# Fitting a nanobody to a cysteine-rich small domain

An aromatic ring offers a binder a greasy surface to cover, whereas a polar group, once covered, needs a partner to replace its water. The site studied here, on a cysteine-rich small domain-containing protein, posed both problems by mixing phenylalanines, tyrosines and cysteines with threonines and aspartates.

Target sequence: MVNTTTENYKFFQHKNCEFFPCHKTNKPEDFNCLFCYCPLYALGDKCGGNFQYTDTGFKDCTNCMFPHVRNNYDKILERYQDIIAVAARNSEKK

Starting nanobody, a 124-residue VHH: DVQLVESGGGLVQPGGSLRLSCAYSGSIYGIVRMDWYRQAPGKERELVAGINLLGTYYADSTNYADSVKGRFTISRDSAKNTVYLQMNSLKPEDTAVYYCNAERMIHMRVLKYWGQGTQVTVSS

Every structure and every effect on binding described below came from computation rather than experiment. Residues were numbered sequentially along each chain, without an antibody numbering scheme.

At the start, the binder's CDR3 loop lay across target Phe19, Tyr37, Tyr41 and the stretch around Cys61, while CDR1 and CDR2 met target Phe58. Each step applied one or two substitutions to the incumbent, the best design so far, which was replaced only when a variant outranked it.

## CDR3 and the neighbouring CDR1

Step 1 introduced M108Y and L111Y in CDR3, with a neutral predicted influence on binding. Like methionine, binder Tyr108 packed against target Tyr37, Tyr41 and Cys61 and made a backbone-to-backbone hydrogen bond with Cys61, but it also reached Cys38. Binder Tyr111 found target Phe19, where leucine had made no steady contact. The extra contacts brought no net advantage.

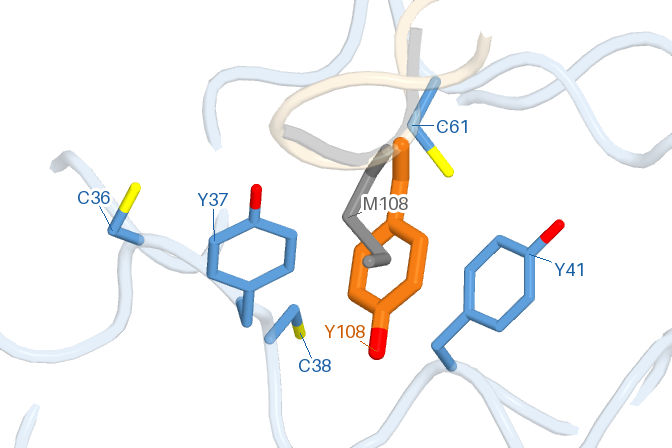
M108Y is shown beside target Tyr37, Cys38, Tyr41 and Cys61, with the old side chain gray, the new one orange and target residues blue. In every panel, a dashed line is a polar contact in that particular model; the text follows the consensus of the predictions, so the two can differ.

In step 2, the variant carrying D35N in CDR1 and E103F in CDR3 was predicted to bind less tightly than the incumbent. Binder Glu103 had hydrogen-bonded to target Thr56, which phenylalanine's side chain cannot do, while Asp35 had lacked a steady contact. The variant could not be placed reliably, leaving the cause unresolved.

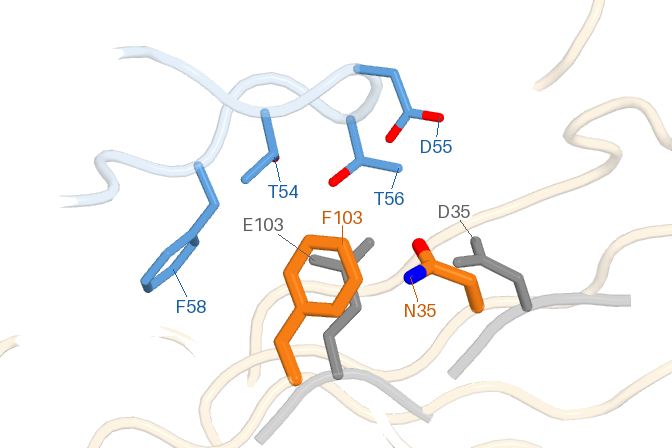
E103F and D35N are shown with target Thr54, Asp55, Thr56 and Phe58.

Step 3 paired M108Y with R109N, and neither variant nor incumbent emerged as the better predicted binder. Binder Tyr108 again added target Cys38. Binder Asn109 kept arginine's contact with target Thr62 and hydrogen-bonded to His23, while binder His107 left target Phe19. A positive charge at 109 thus seemed dispensable in this setting.

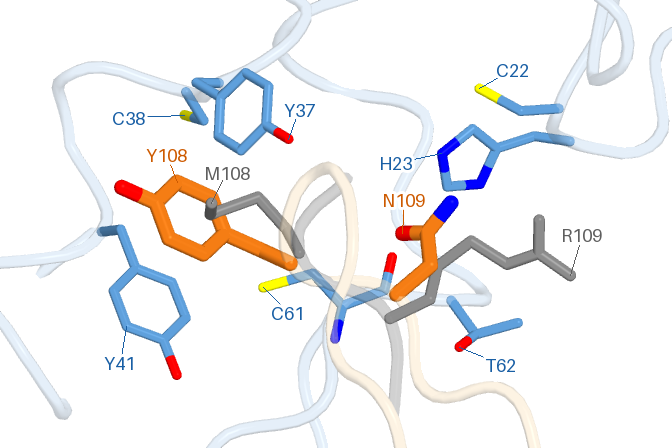
M108Y and R109N are shown with target His23, Tyr37, Cys38, Tyr41, Cys61 and Thr62.

With R33K in CDR1, step 4, the modelled complex seemed much more loosely bound. Binder Arg33 had rested against target Thr56 and Phe58; with lysine, no dependable arrangement emerged. Lysine keeps the charge but lacks arginine's flat guanidinium group, so positive charge alone was apparently not what this position supplied.

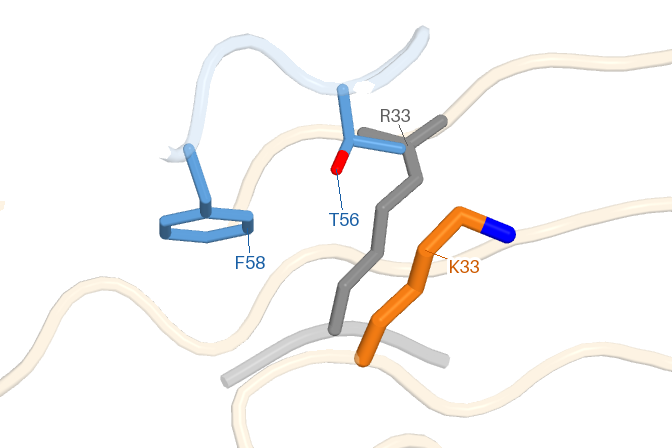
R33K is shown near target Thr56 and Phe58.

In step 5, E103R and H107F within CDR3 were predicted to disfavor binding. One reversed the charge beside target Thr56; the other removed the polar ring nitrogens from a residue touching target Phe19, Cys36 and Tyr37. Without a trustworthy model of the complex, neither could be singled out.

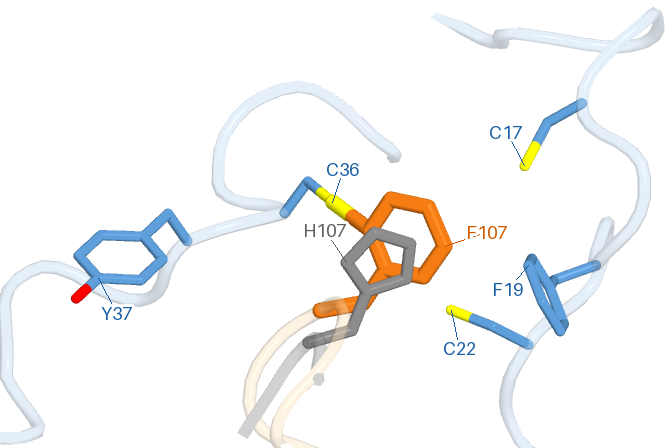
H107F is shown among target Phe19, Cys22, Cys36 and Tyr37.

The R33N and V110T variant of step 6 was expected to bind far less tightly than the incumbent. Asparagine shortened the binder side chain facing target Thr56 and Phe58. Threonine swapped a methyl for a hydroxyl where binder Val110 had met target Thr54 and Asp60. Either might have cost packing, but the variant's placement was too uncertain to tell.

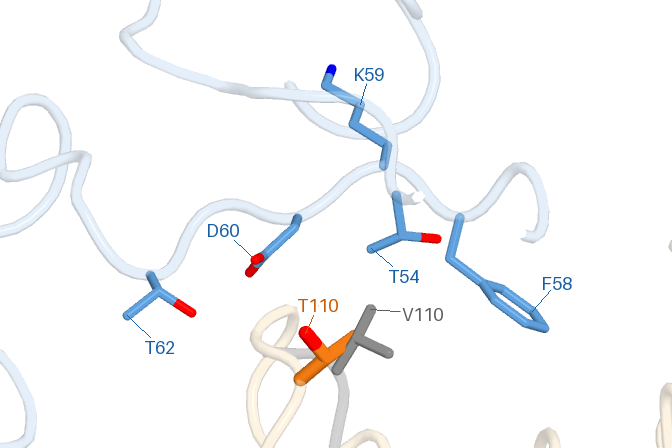
V110T is shown near target Thr54, Asp60 and Thr62.

Step 7 combined E103L with M108Y, and the better predicted binder was the variant, which became the incumbent. Binder Leu103 gave up the hydrogen bond to target Thr56 and only brushed Thr54, Thr56 and Phe58. Binder Tyr108 added target Cys38, and backbone hydrogen bonds appeared from binder His107 to target Tyr37 and binder Val110 to target Thr62.

Because M108Y had featured in two neutral pairs, E103L was the tempting explanation, perhaps sparing a carboxylate the cost of burial. Neither substitution was tested alone, however, so the credit belonged to the pair.

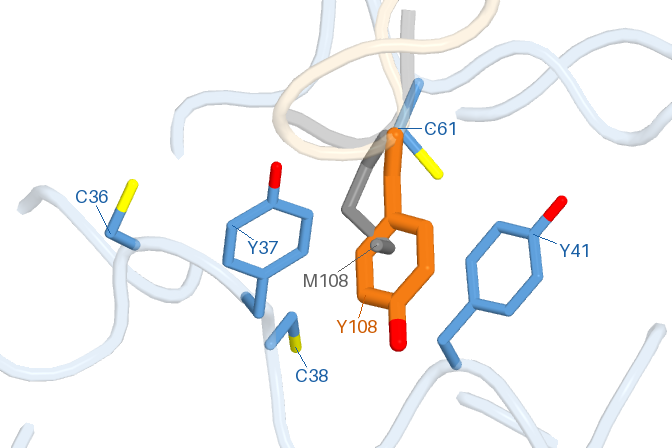
M108Y is shown against target Cys36, Tyr37, Cys38, Tyr41 and Cys61.

With Y108L and V110N, step 8, the predicted complex seemed far looser. The pair removed the binder's ring from beside target Tyr37 and Tyr41 and put an amide where valine had packed against target Thr54 and Asp60. No reliable structure resulted, although this was the second large loss involving a polar residue at binder position 110.

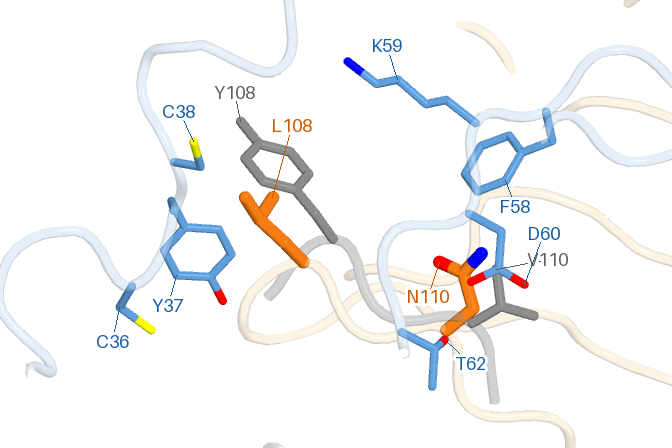
Y108L and V110N are shown with target Tyr37, Cys38, Asp60 and Thr62.

## CDR2, CDR1 and the surface around target Phe58

In step 9, L54G within the binder's CDR2 was predicted to favor binding, and it was carried forward. Neither leucine nor glycine made steady contact with the target, so contacts did not explain the gain. Glycine permits backbone angles that other residues resist and may have eased the loop's conformation.

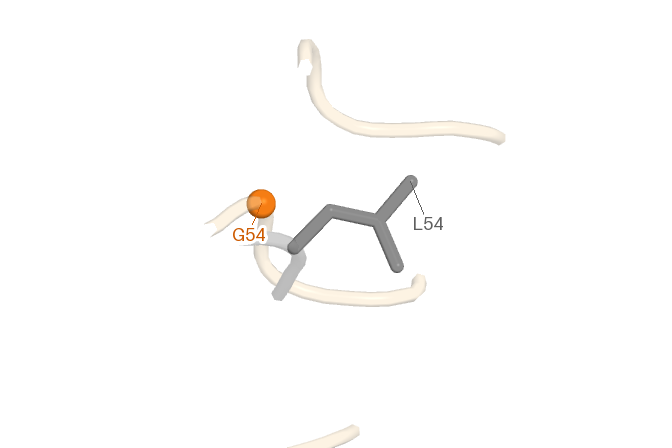
L54G is shown with no target residue close enough to draw.

The N52R and Y108L variant of step 10 was predicted to bind about as tightly as the incumbent. Binder Arg52 retained asparagine's packing on target Phe58 and added a hydrogen bond to the Thr56 backbone. Binder Leu108 preserved tyrosine's contacts. Leucine's acceptability here cast suspicion on V110N in step 8, although the surrounding sequences differed.

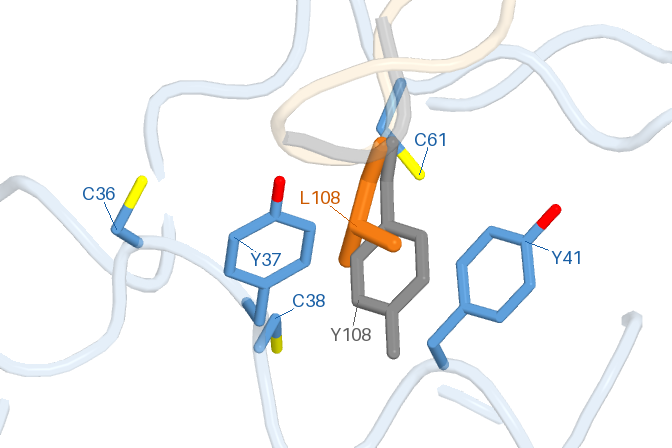
Y108L is shown beside target Tyr37, Cys38, Tyr41 and Cys61.

Step 11 compared V32I in CDR1 with the incumbent, and the prediction preferred neither. Both binder side chains packed against target Phe58. Isoleucine is branched like valine and one carbon larger, and that carbon evidently added little.

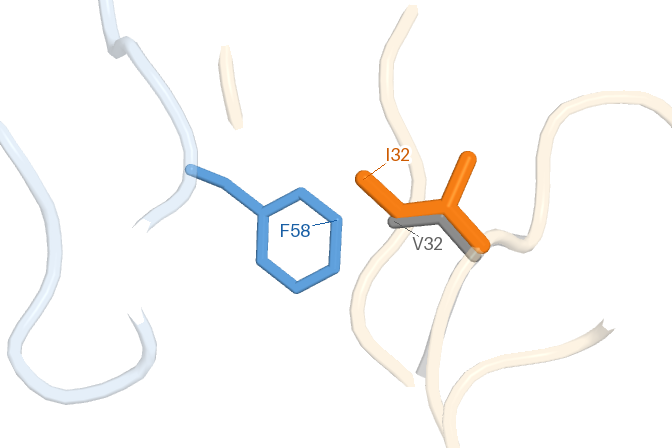
V32I is shown next to target Phe58.

With R33F and Y108M, step 12, the computed complex seemed much more weakly held. Binder Phe33 touched target Thr56 but lost arginine's contact with Phe58, and binder Asn52 also left Phe58. Binder Met108 no longer packed on or hydrogen-bonded to target Cys61. Since methionine had made that bond in the starting design, the ring at 33 may have shifted the binder, though the pair could not be separated.

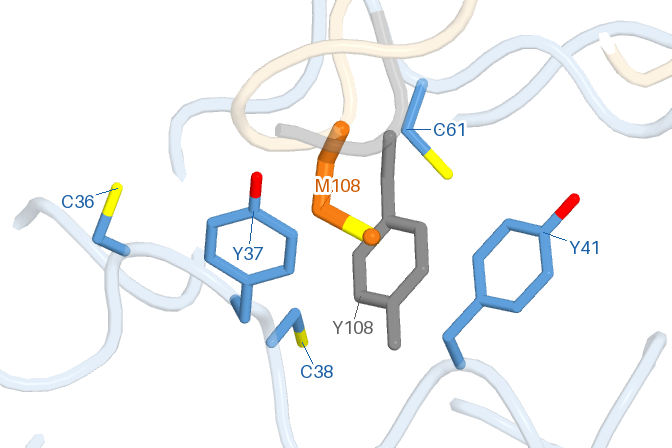
Y108M is shown with target Tyr37, Cys38, Tyr41 and Cys61.

In step 13, V32I and R33G within CDR1 were predicted to favor binding, and both entered the incumbent. Binder Ile32 stayed on target Phe58, which Gly33 merely grazed. The binder's framework now joined in: its Tyr37 hydrogen-bonded to target Asp55, and its Leu47 packed on target Thr56. Binder Asn52 gained a hydrogen bond to the Thr56 backbone, although binder His107 lost target Phe19 and its backbone bond to target Tyr37.

V32I alone had been neutral, which pointed to R33G. Removing the side chain plausibly let the target settle closer to the framework. Size could not be the whole story, since arginine had fared much better than the smaller lysine.

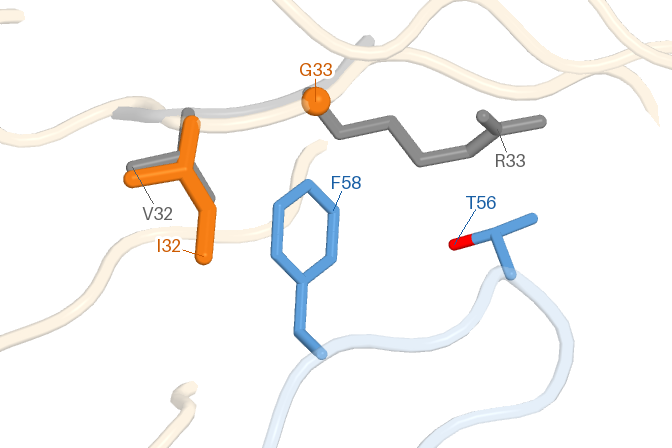
R33G and V32I are shown beside target Thr56 and Phe58.

## CDR3 and the contacts around target Thr56

The Y108I and R109M variant of step 14 was expected to bind less tightly than the incumbent. Binder Ile108 kept tyrosine's contacts. Binder Met109 kept those arginine now made with target Cys22, His23 and Thr62, and added Phe19. The contacts offered no clear explanation for the decline.

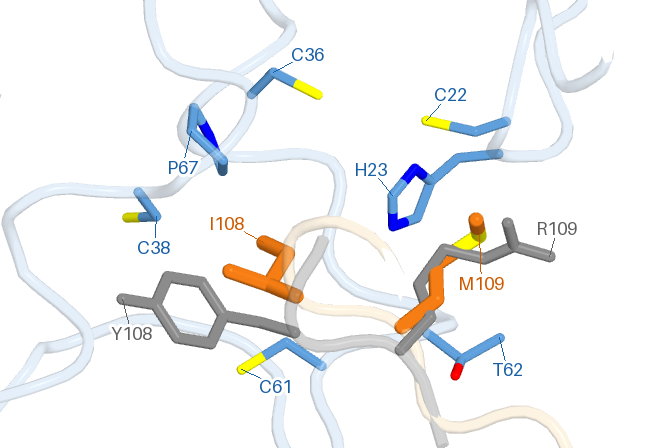
Y108I and R109M are shown with target Cys22, His23, Cys38, Cys61 and Thr62.

Step 15 set G33Y against the incumbent, and the incumbent was by far the better predicted binder. Binder Tyr33 packed on target Thr56 and Phe58, but binder Tyr37, Leu47 and Asn52 lost their interactions with target Asp55 and Thr56. These were the very interactions gained in step 13, suggesting that the ring acted as a wedge, making its own contacts at its neighbours' expense.

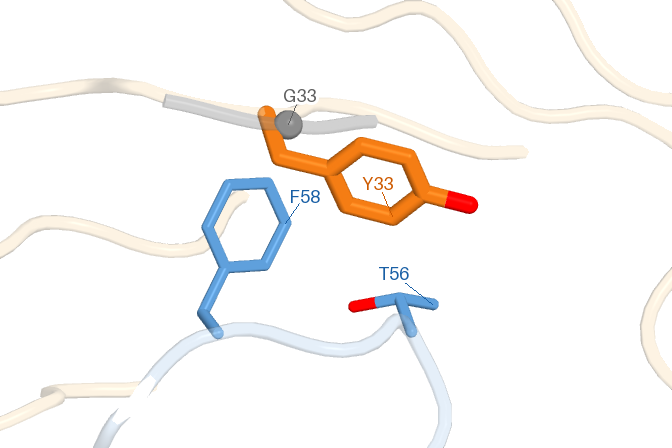
G33Y is shown against target Thr56 and Phe58.

With D35Y and L103R, step 16, the modelled complex seemed more loosely bound. Binder Arg103 traded leucine's packing on target Phe58 for a salt bridge with Asp55 and a hydrogen bond to Thr56. Binder Tyr35 pressed on target Thr56, which aspartate had scarcely reached, and binder Leu47 lost that contact. Crowding, or the cost of stripping water from the charges, may have outweighed the new bonds.

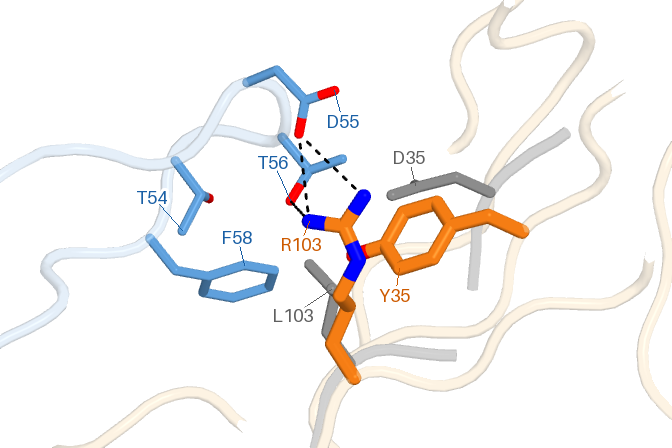
L103R and D35Y are shown with target Asp55, Thr56 and Phe58.

In step 17, N52T in CDR2 and R109F in CDR3 were predicted to disfavor binding strongly. Binder Thr52 still touched target Phe58 but lacked the hydrogen bond to the Thr56 backbone. Binder Phe109 gained target Phe19 and lost His23. Next door, binder Val110 left target Thr54 and exchanged its backbone bond to Asp60 for one to Thr62. Both loops were disturbed, so either substitution could have been responsible.

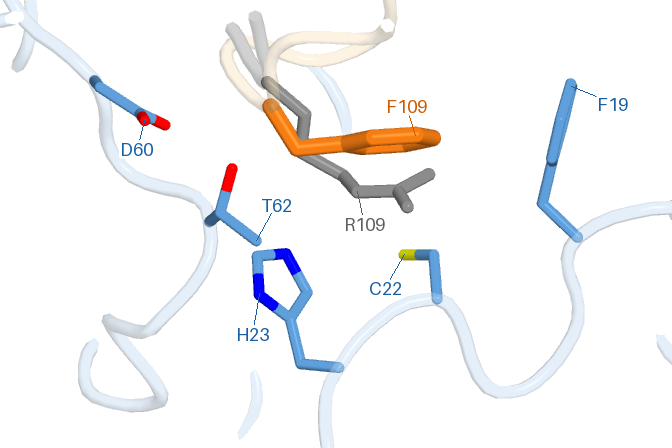
R109F is shown among target Phe19, Cys22, His23 and Thr62.

The H107W and Y108W variant of step 18 was predicted to bind less tightly than the incumbent. Binder Trp107 spread onto target Phe19 and Cys22 but lost histidine's hydrogen bond to target Tyr37. Binder Trp108 kept tyrosine's contacts and added a hydrogen bond to the target's Cys38 backbone. Meanwhile binder Arg109 left target Cys22 and His23, perhaps displaced by the bulky indoles.

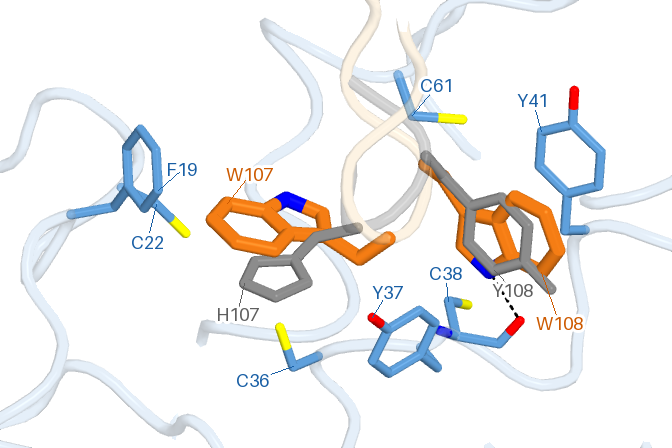
Y108W and H107W are shown with target Phe19, Cys22, Tyr37, Cys38 and Tyr41.

Step 19 compared Y108F with the incumbent, and neither was the better predicted binder. Binder Phe108 reproduced the packing on target Tyr37, Cys38, Tyr41 and Cys61, along with the backbone bond to Cys61. Tyrosine stayed, but its hydroxyl appeared unnecessary.

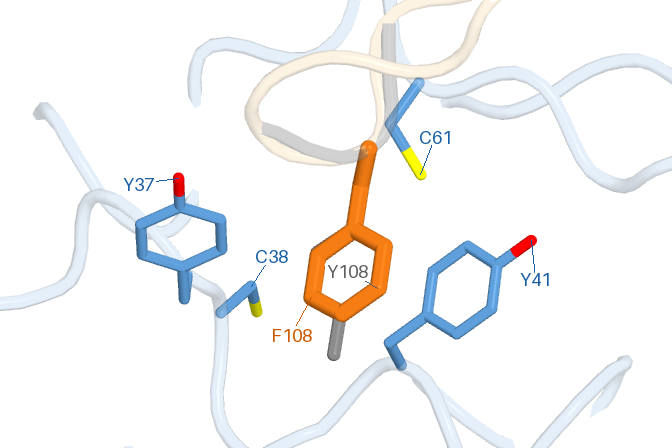
Y108F is shown beside target Tyr37, Cys38, Tyr41 and Cys61.

## The whole interface

The best design overall came from step 13 and carried V32I, R33G, L54G, E103L and M108Y. Its predicted binding was far better than that of the starting nanobody, although its modelled interface was only moderately confident.

Final sequence: DVQLVESGGGLVQPGGSLRLSCAYSGSIYGIIGMDWYRQAPGKERELVAGINLGGTYYADSTNYADSVKGRFTISRDSAKNTVYLQMNSLKPEDTAVYYCNALRMIHYRVLKYWGQGTQVTVSS

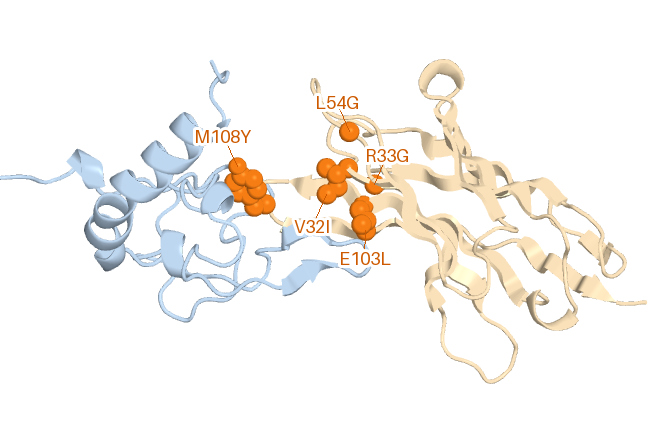
The final complex is shown with the target pale blue, the binder pale orange and side chains differing from the start as orange spheres.

In CDR3, the predictions favored a hydrophobic residue at binder position 108, lying against target Tyr37, Cys38 and Tyr41 with its backbone bonded to Cys61. Tyrosine and phenylalanine served equally, and leucine passed in one pairing. Around it, binder Ile106 covered target Phe19, His107 hydrogen-bonded to target Tyr37, Arg109 lay along target Cys22, His23 and Thr62, and Val110 met target Thr54 and Asp60.

Around target Phe58, the predictions favored moderate aliphatic side chains, valine or isoleucine at binder position 32 and leucine at 103. Glycine at 33 seemed to leave room for binder Tyr37, Leu47 and Asn52 to engage target Asp55 and Thr56. Glycine was also preferred at binder position 54, away from the contacts.

The clearest predicted liabilities were tyrosine or lysine at binder position 33. Paired substitutions also argued, less conclusively, against polar residues at 110, arginine or phenylalanine at 103, larger rings at 107, and methionine or phenylalanine at 109. Overall, the predictions favored a close fit that preserved neighbouring contacts over added bulk or an extra salt bridge.